Editing an antibody Fv against alanine--tRNA ligase

Target, alanine--tRNA ligase from Gammaproteobacteria (possibly a single domain): MKNKLGRAVILLGSVHEDKVVLVAGVTKDLTGQLKAGDLMKQAAAAVGGKGGGRPDMAQGGGVDAGALDSALALAVPFVEQGI

Starting Fv, with the heavy chain (HC) and light chain (LC) each numbered sequentially: VH: QVQLTESGPGLVAPSQSLSITCTVSGFSLSFFEIHWVRQPPGKGLEWLVVINPFGETYYNSALKSRLSISKDNSKSQVFLKMNSLQTDDTAMYYCARTLTDYYWGQGTTLTVSS VL: DIELTQSPATLSVTPGDSVSLSCRASQSVDGQRHWYQQKSHESPRLLIKYTDELESGIPSRFSGSGSGTDFTLSINSVETEDFGMYFCQQEAIGSFTFGGGTKLEIK

The predicted pose of the binder on its target:
């Protein structure tokens, strides 16, 4: 499962061994406005887990595979609120 | 189980090139970044390079002209190449998965000697 | 490039002592600051991430602190298994740096 907003912001997710794994990326030119770690904290919480990282890249996950689509959908409002 | 395993040639002559492979298991390279770090005998750790989930690469500036990194996500492999080897490139070479959870391979020794 | 200077280079202590290891950055960064332990013939082992977060499975006698350019790893009541090398690391976008190390050894 993937949700991409061009090459500026990426949020990817998959189910691996019944757990959700997530990765978020923000291109370096936007890390002053949008932090990948902030997006990841929201997305990971939505799947019942935790995450974090750098402004340009963050990782996380959780145990609620049924929430993956809802977690990926958070990328759009995240970008809209940050710009 | 998360595991990283380095494999390389062991012994290489000066001026030759190093190619070493990090094979990972228990996770996908599509979601995790991989670093290469080396340690000369009796010395400290020296970071070499990173490749992230999106294929972006960042290099130690002192070594950038001699290094390249690539990966094959479908084979779960990361490849390090270093050109123009000298005897002071003799070291243990590690690959590592970092950022949130930290896993290191056991390392592979490279000796550069005639 | 950011350079990390660790001091002292060697710290000789008796088990039961409490110690602090210093890591100073050449410039202040908002940053990811990590501490590793390495014993002879082993891979590095993460102790502290993000300045003060204890890694899972690491004894609570280890703690980290710091701000600006100055970072500290503290070990409360050193145990015999704690002797070895300690490295600090700075992580920033495109720049990853290790300190030169501090050897913790038995007095």
């Amino acid at each position: 499962m993937k949700n991409k907003l061009g090459r500026a912001v990426i949020l990817l997710g998959s189910v691996h061994e019944d757990k959700v794994v997530l990765v978020a990326g923000v291109t370096k030119d936007l890390t002053g406005q949008l932090k990948a770690g902030d997006l990841m904290k929201q997305a990971a919480a939505a799947v019942g887990g935790k995450g974090g990282g750098r402004p340009d890249m963050a990782q996380g996950g959780g145990v609620d595979a049924g929430a993956l689509d809802s977690a990926l959908a958070l990328a759009v409002p995240f970008v809209e609120q940050g710009i | 189980q998360v595991q990283l395993t380095e494999s390389g040639p062991g012994l290489v002559a000066p001026s030759q090139s190093l190619s070493i492979t990090c094979t990972v298991s228990g996770f996908s390279l599509s979601f995790f970044e991989i670093h290469w770090v080396r340690q000369p005998p009796g010395k400290g750790l020296e970071w070499l390079v990173v490749i992230n989930p999106f294929g972006e690469t960042y290099y130690n500036s002192a070594l950038k002209s001699r290094l390249s990194i690539s990966k094959d996500n479908s084979k779960s492999q990361v490849f390090l190449k270093m050109n123009s080897l000298q005897t002071d490139d003799t070291a243990m070479y590690y690959c590592a998965r970092t950022l949130t959870d930290y896993y290191w391979g056991q390392g592979t020794t490279l000796t550069v000697s005639s | 490039d950011i350079e990390l200077t660790q001091s002292p280079a060697t710290l000789s202590v008796t088990p039961g002592d409490s110690v602090s290891l210093s890591c100073r950055a050449s410039q202040s960064v908002d940053g990811q600051r990590h501490w590793y332990q390495q014993k002879s013939h082993e891979s590095p082992r993460l102790l502290i991430k993000y300045t003060d977060e204890l890694e899972s499975g690491i004894p609570s006698r280890f703690s980290g602190s710091g701000s600006g350019t100055d970072f500290t790893l503290s070990i409360n009541s050193v145990e015999t298994e704690d002797f070895g090398m300690y490295f600090c690391q700075q992580e920033a976008i495109g720049s990853f740096t290790f300190g030169g190390g501090t050897k913790l050894e038995i007095k």

All structures and binding effects here were predicted rather than measured, so they may be mistaken.

Trial 1. Think of tyrosine in place of HC Phe32, with aspartate in place of HC Leu99, as a large predicted downgrade to binding. In CDR-H1, Phe32 had rested on target Val21 and Gln59, while Leu99 in CDR-H3 had covered target Gly53, Arg54, Met57, Ala58 and Gln59. The variant could not be placed reliably, so its contacts were unknown. Burying a carboxylate where leucine had been was a plausible cost. The starting design remained the running best.

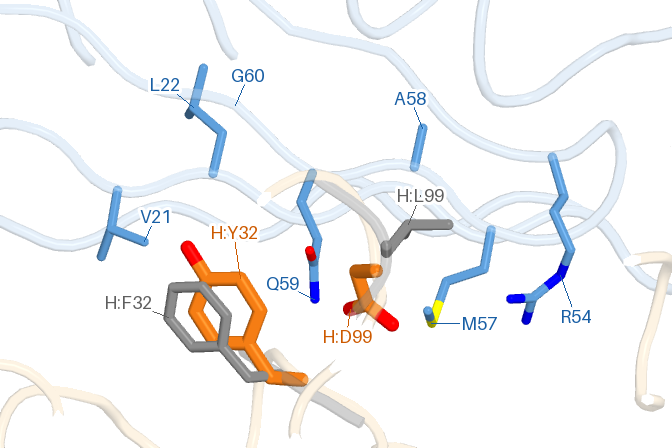
Aspartate in place of HC Leu99 and tyrosine in place of HC Phe32, overlaid on the earlier pose near target Val21, Arg54, Met57 and Gln59, with old side chains gray, new ones orange and target residues blue. Throughout, dashed lines are the polar contacts of just the one model drawn; the text goes by what most predictions agree on, which may be fewer bonds.

Trial 2. Consider histidine in place of HC Gly26 and serine in place of HC Pro53. Relative to the running best, predicted affinity was essentially unchanged. Position 26 made no lasting target contact either way. Pro53, in CDR-H2, had leaned on target Val23 and Met57, whereas serine only grazed them and Gln59. Meanwhile HC Phe54 took over a Met57 contact from HC Glu33, which may have compensated. Neither edit was kept.

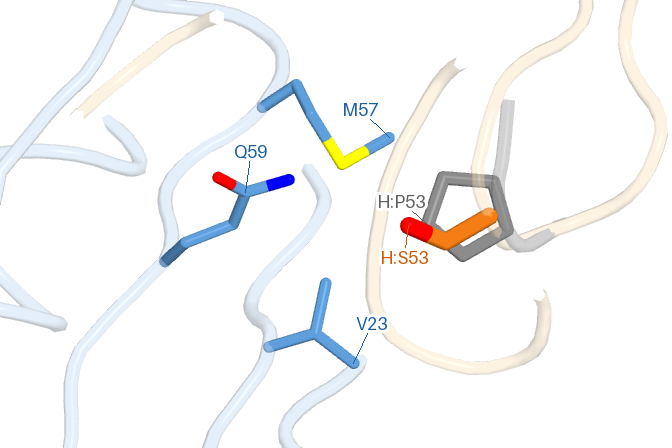
Serine in place of HC Pro53, with target Val23, Met57 and Gln59.

Trial 3. The way I saw it, tyrosine in place of HC Phe32 plus alanine in place of LC Glu91 was a non-event for predicted binding. Tyrosine held on to target Gln59 but let go of Val21. Alanine, in CDR-L3, gave up a salt bridge to target Arg54, suggesting that this bridge was dispensable. Seeing Tyr32 tolerated here also made Asp99 the likelier problem in trial 1. The running best stood.

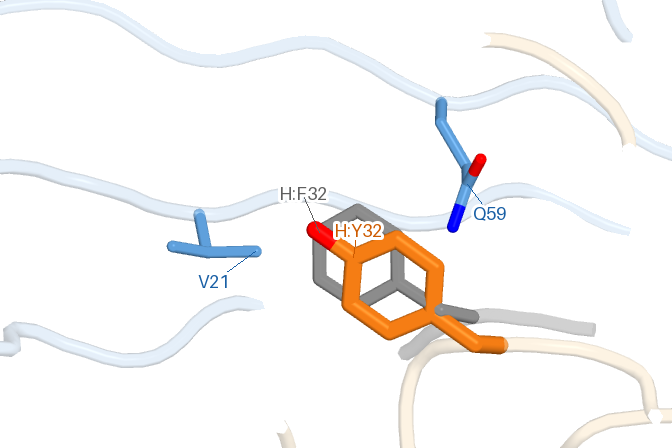
Tyrosine in place of HC Phe32, with target Val21 and Gln59.

Trial 4. Given leucine in place of LC Ile93, the binder was predicted to bind about as well as before. Both isomers lay against target Lys28, in a helix, and Asp56, in a loop, so the branching of this side chain seemed to matter little. HC Pro53 slipped off target Val23 at no evident cost. Isoleucine stayed.

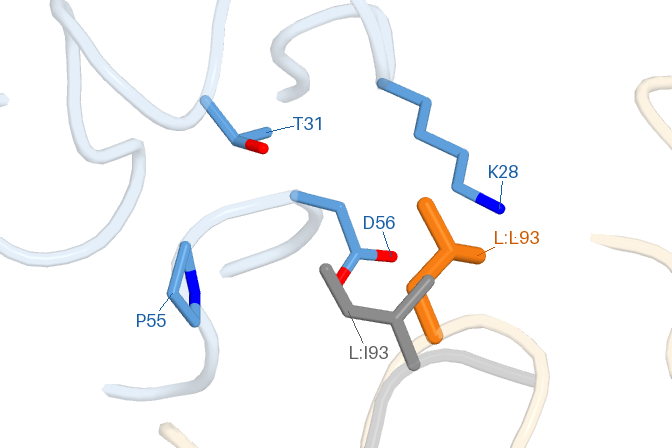
Leucine in place of LC Ile93, with target Lys28, Thr31, Pro55 and Asp56.

Trial 5. Predicted affinity with tryptophan in place of HC Phe54 and serine in place of LC Gly31: improved. Phe54 had sat on a nonpolar target patch made of Ile10, Leu12, Val23, Ala24 and Gly25. The larger indole traded Leu12 and Ala24 for Met57. Ser31, like the glycine, had no persistent target contact, but its neighbor LC Gln32 now reached target Arg54, and LC Tyr50 reached Gly53. Either the new ring or a subtly reshaped CDR-L1 could have been responsible. Both edits entered the running best.

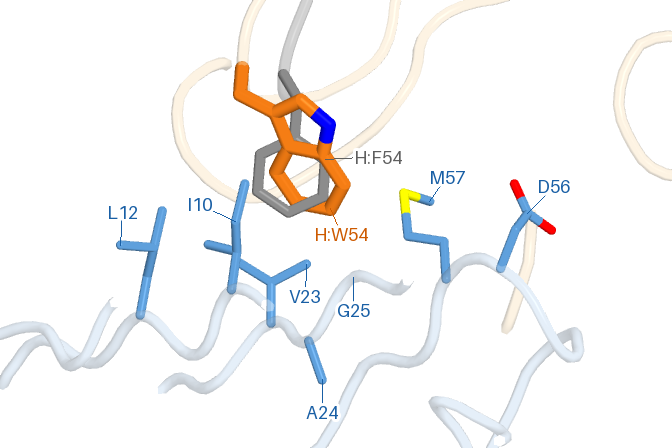
Tryptophan in place of HC Phe54, with target Ile10, Leu12, Val23, Ala24, Gly25 and Met57.

Trial 6. Tyrosine in place of HC Glu33, with serine in place of HC Asn52, amounted to a major downgrade in modelled binding. Glu33 had formed a salt bridge with target Arg54 and touched Met57. Tyrosine lost the bridge, lying against Val23 and Met57 and hydrogen bonding to the Ala24 backbone. Serine dropped the faint contact Asn52 had with Met57. The binder shifted, and HC Phe31 came away from target Gly13, Val21 and Val23. Exchanging a charge partner for a bulky ring may have unseated it. Both edits were discarded.

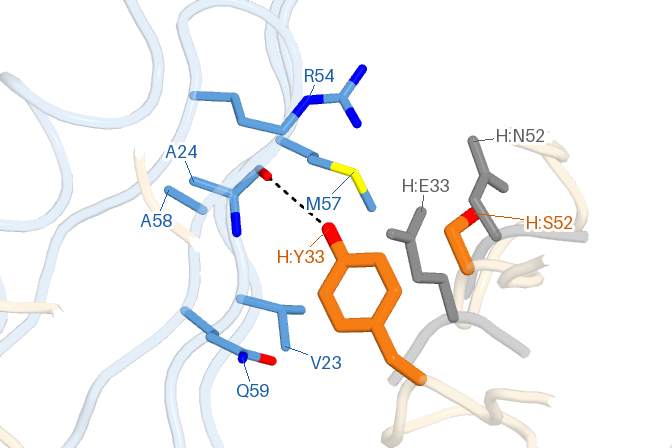
Tyrosine in place of HC Glu33 and serine in place of HC Asn52, with target Val23, Ala24, Arg54 and Met57.

Trial 7. Next came asparagine in place of HC Phe32. Relative to the running best, computed affinity was raised. By this stage the phenyl ring had been resting only on target Gln59, and asparagine turned that contact into a hydrogen bond. As a lone edit, it earned the credit, probably because a small amide suited the glutamine better than either aromatic ring tried here. Asn32 was carried forward.

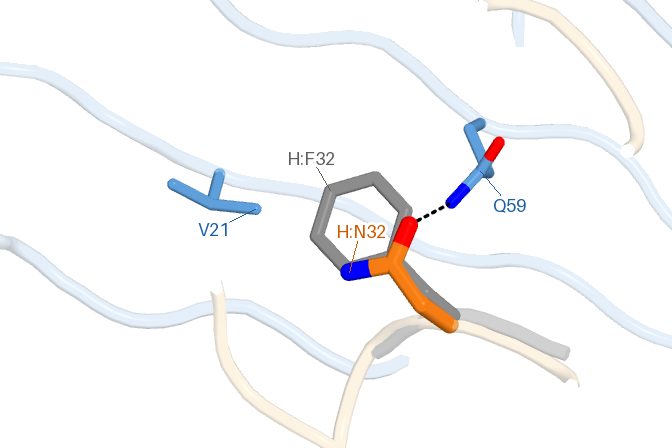
Asparagine in place of HC Phe32, with target Val21 and Gln59.

Trial 8. As I read it, phenylalanine in place of HC Trp54, together with tyrosine in place of LC Gln32, was a predicted loss for binding. Phenylalanine regained target Leu12 and Ala24, and tyrosine added Pro55 to the glutamine's contact with Arg54. Elsewhere, though, HC Glu33 left target Met57, HC Thr100 left Gly52, and LC Tyr50 left Gly53. The local gains may have come at the expense of the fit along that glycine-rich strand. Neither edit was adopted.

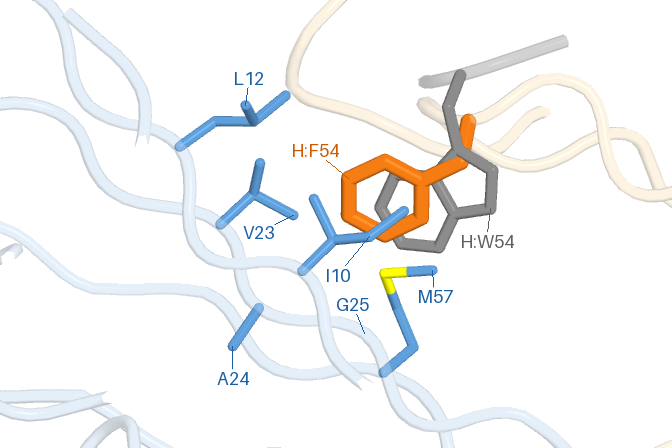
Phenylalanine in place of HC Trp54, with target Ile10, Leu12, Val23, Ala24, Gly25 and Met57.

Trial 9. With phenylalanine in place of both HC Trp54 and HC Thr100, the binder was expected to bind the target better. Thr100, in CDR-H3, had touched target Gly52 and hydrogen bonded to Gln59. Phe100 gave up that bond but spread across Lys50, Gly51, Gly52 and Gln59. Glycines leave the backbone exposed, which can make a good seat for a flat ring. Phe54 exchanged target Gly25 for Leu12, while HC Asn52 settled onto Met57 and HC Pro53 onto Val23. Since trial 8 had shared the edit at 54, Phe100 was the likelier contributor, though it was never tested alone. This became the running best.

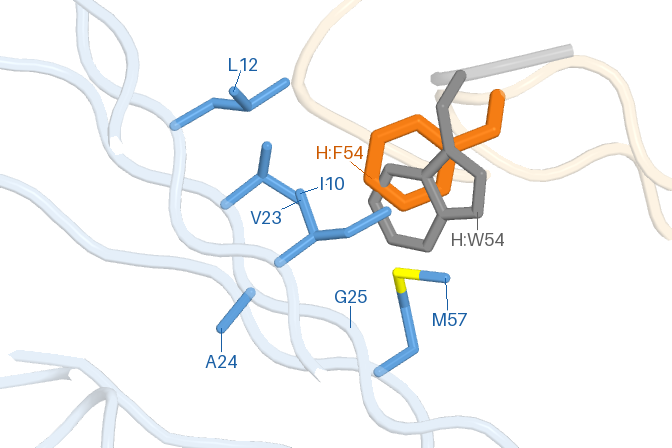
Phenylalanine in place of HC Trp54, with target Ile10, Leu12, Val23 and Met57.

Trial 10. Predicted affinity with serine in place of HC Asn52 and aspartate in place of LC Glu91: about the same. Serine only brushed target Met57, and the shorter acid touched Arg54 without forming a salt bridge. As in trial 3, the LC bridge appeared expendable. The tolerance of Ser52 also pointed to Tyr33 as the main trouble in trial 6. The running best was retained.

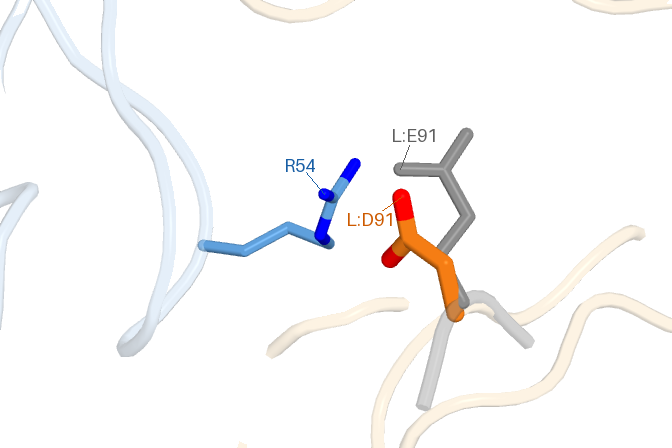
Aspartate in place of LC Glu91, with target Arg54.

Trial 11. Think of arginine in place of HC Leu99 as a severe downgrade to predicted binding. Leucine had nestled against target Arg54, Met57, Ala58 and Gln59. Arginine lost Met57 and Ala58 and brought its positive charge close to Arg54, and HC Phe100 lost target Gly52. Repulsion probably contributed, but the opposite charge had also fared badly in trial 1, so the site seemed to call for a nonpolar side chain. Leucine stayed.

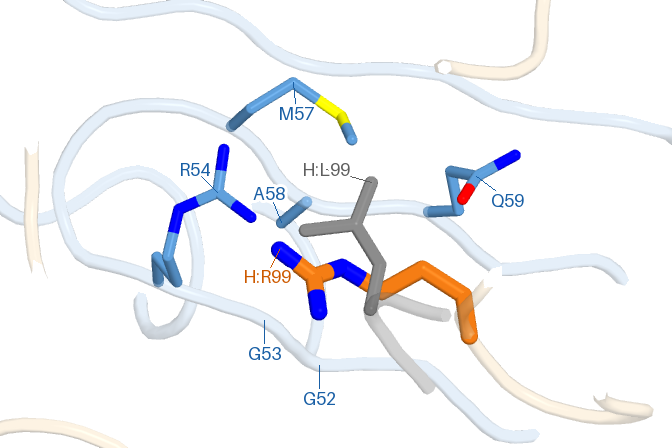
Arginine in place of HC Leu99, with target Arg54, Met57, Ala58 and Gln59.

Trial 12. Consider histidine in place of HC Phe31 along with leucine in place of HC Pro53. Modelled affinity fell relative to the running best. Phe31 had spanned two target strands, covering Leu12, Gly13, Ser14, Val21, Leu22 and Val23. Histidine kept only the two valines, although its backbone hydrogen bonded to Gln59. Leu53 met target Val23 and Met57 just as proline had. I suspected the smaller, more polar ring at 31, but the edits were not separated. Both were dropped.

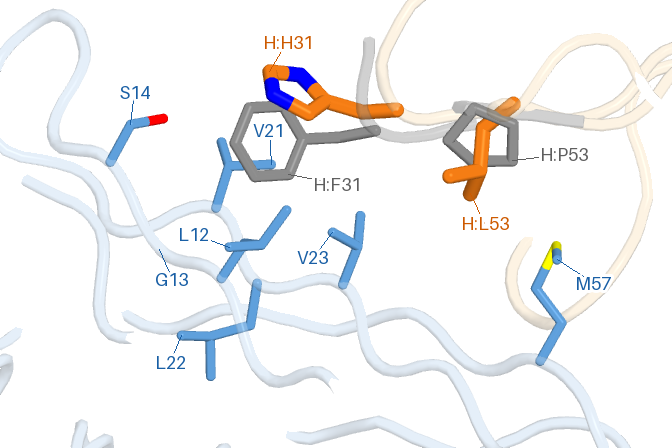
Histidine in place of HC Phe31 and leucine in place of HC Pro53, with target Leu12, Gly13, Ser14, Val21, Leu22, Val23 and Met57.

Trial 13. To my eye, leucine in place of HC Phe31 with tryptophan in place of HC Leu99 was a heavy loss for computed binding. Leu31 merely skimmed target Leu12. Trp99 lay on Val23 and Met57, abandoning Arg54, Ala58 and Gln59. The binder moved, bringing HC Glu33 near the like charge of target Asp56. Losing a broad ring at one site and forcing bulk into the other could each have hurt. The running best held.

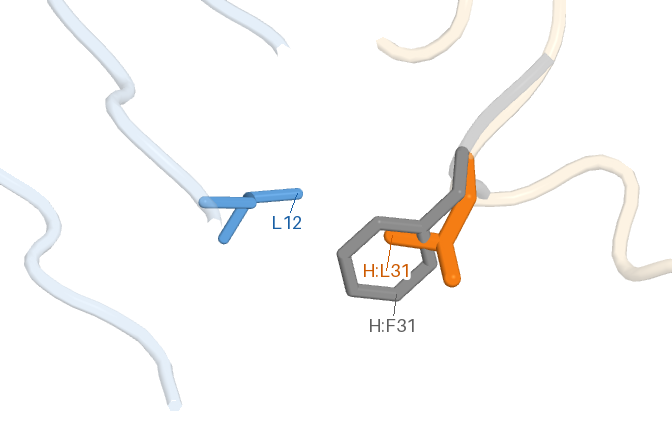
Leucine in place of HC Phe31 beside target Leu12, with the old binder superimposed on the new pose.

Trial 14. Given valine in place of HC Pro53 and leucine in place of HC Phe100, the binder was predicted to bind worse. Valine preserved the contacts with target Val23 and Met57. Leucine kept target Gly51 and Gln59 but lost Lys50 and Gly52, so a branched side chain seemed a poorer cover for that strand. Removing proline's rigidity might also have mattered. Neither edit was kept.

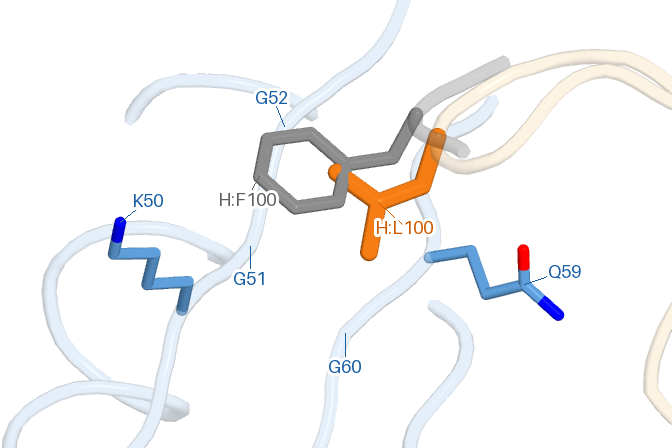
Leucine in place of HC Phe100, with target Lys50, Gly51, Gly52 and Gln59.

Trial 15. Expected affinity with histidine in place of HC Phe100 and threonine in place of LC Asp30: effectively unaltered. Histidine reproduced the contacts with target Lys50, Gly51, Gly52 and Gln59, hinting that flatness counted for more than hydrophobicity here. Asp30, in CDR-L1, had only flirted with target Lys35 and Pro55, and threonine had no stable contact. The running best did not change.

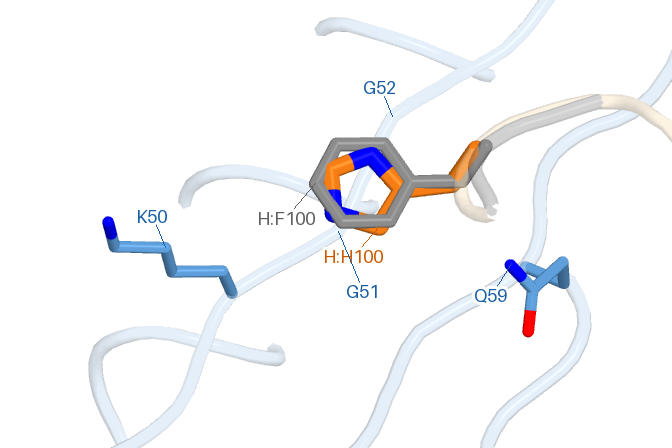
Histidine in place of HC Phe100, with target Lys50, Gly51, Gly52 and Gln59.

Trial 16. Leucine in place of both HC Phe100 and LC Tyr50 came out as a predicted downgrade to binding. This time Leu100 kept target Gly52 and Gln59 but missed Lys50 and Gly51, while Leu50, in CDR-L2, lost the tyrosine's contact with Gly53. Both edits removed a ring from the glycine stretch, a likely cost that new contacts from HC Phe54 to target Ala24 and Gly25 did not repay. Both were set aside.

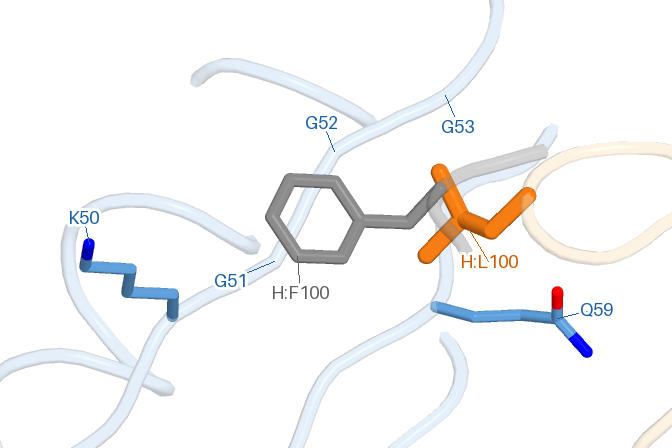
Leucine in place of HC Phe100, with target Lys50, Gly51, Gly52, Gly53 and Gln59.

The overall best was the design from trial 9, predicted to bind far better than the start. It carried HC Asn32, HC Phe100 and LC Ser31, with HC 54 back at phenylalanine.

Final sequence: VH: QVQLTESGPGLVAPSQSLSITCTVSGFSLSFNEIHWVRQPPGKGLEWLVVINPFGETYYNSALKSRLSISKDNSKSQVFLKMNSLQTDDTAMYYCARTLFDYYWGQGTTLTVSS VL: DIELTQSPATLSVTPGDSVSLSCRASQSVDSQRHWYQQKSHESPRLLIKYTDELESGIPSRFSGSGSGTDFTLSINSVETEDFGMYFCQQEAIGSFTFGGGTKLEIK

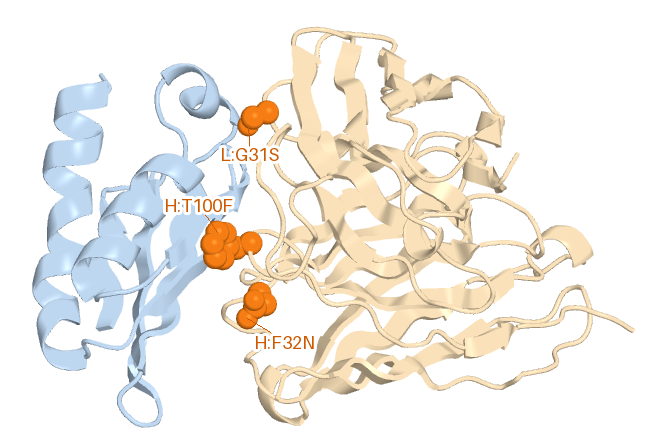
The whole final complex, with the target pale blue, the binder pale orange and side chains that differ from the start as orange spheres.

For this target, the predictions favored aromatic rings on the strands: phenylalanine at HC 31 over target Leu12 to Ser14 and Val21 to Val23, phenylalanine or tryptophan at HC 54 over Ile10, Val23 and Met57, and phenylalanine or histidine at HC 100 over Lys50 to Gly52. They also favored leucine at HC 99 and glutamate at HC 33, both beside target Arg54. Asparagine was preferred at HC 32, although its hydrogen bond to target Gln59 did not feature in the final interface. HC 52, LC 91 and LC 93 accepted the changes tried.

The predictions argued most strongly against charge or extra bulk at HC 99 and tyrosine at HC 33. They also discouraged histidine or leucine at HC 31 and leucine at HC 100, though all of these lessons except arginine at HC 99 rested on paired edits.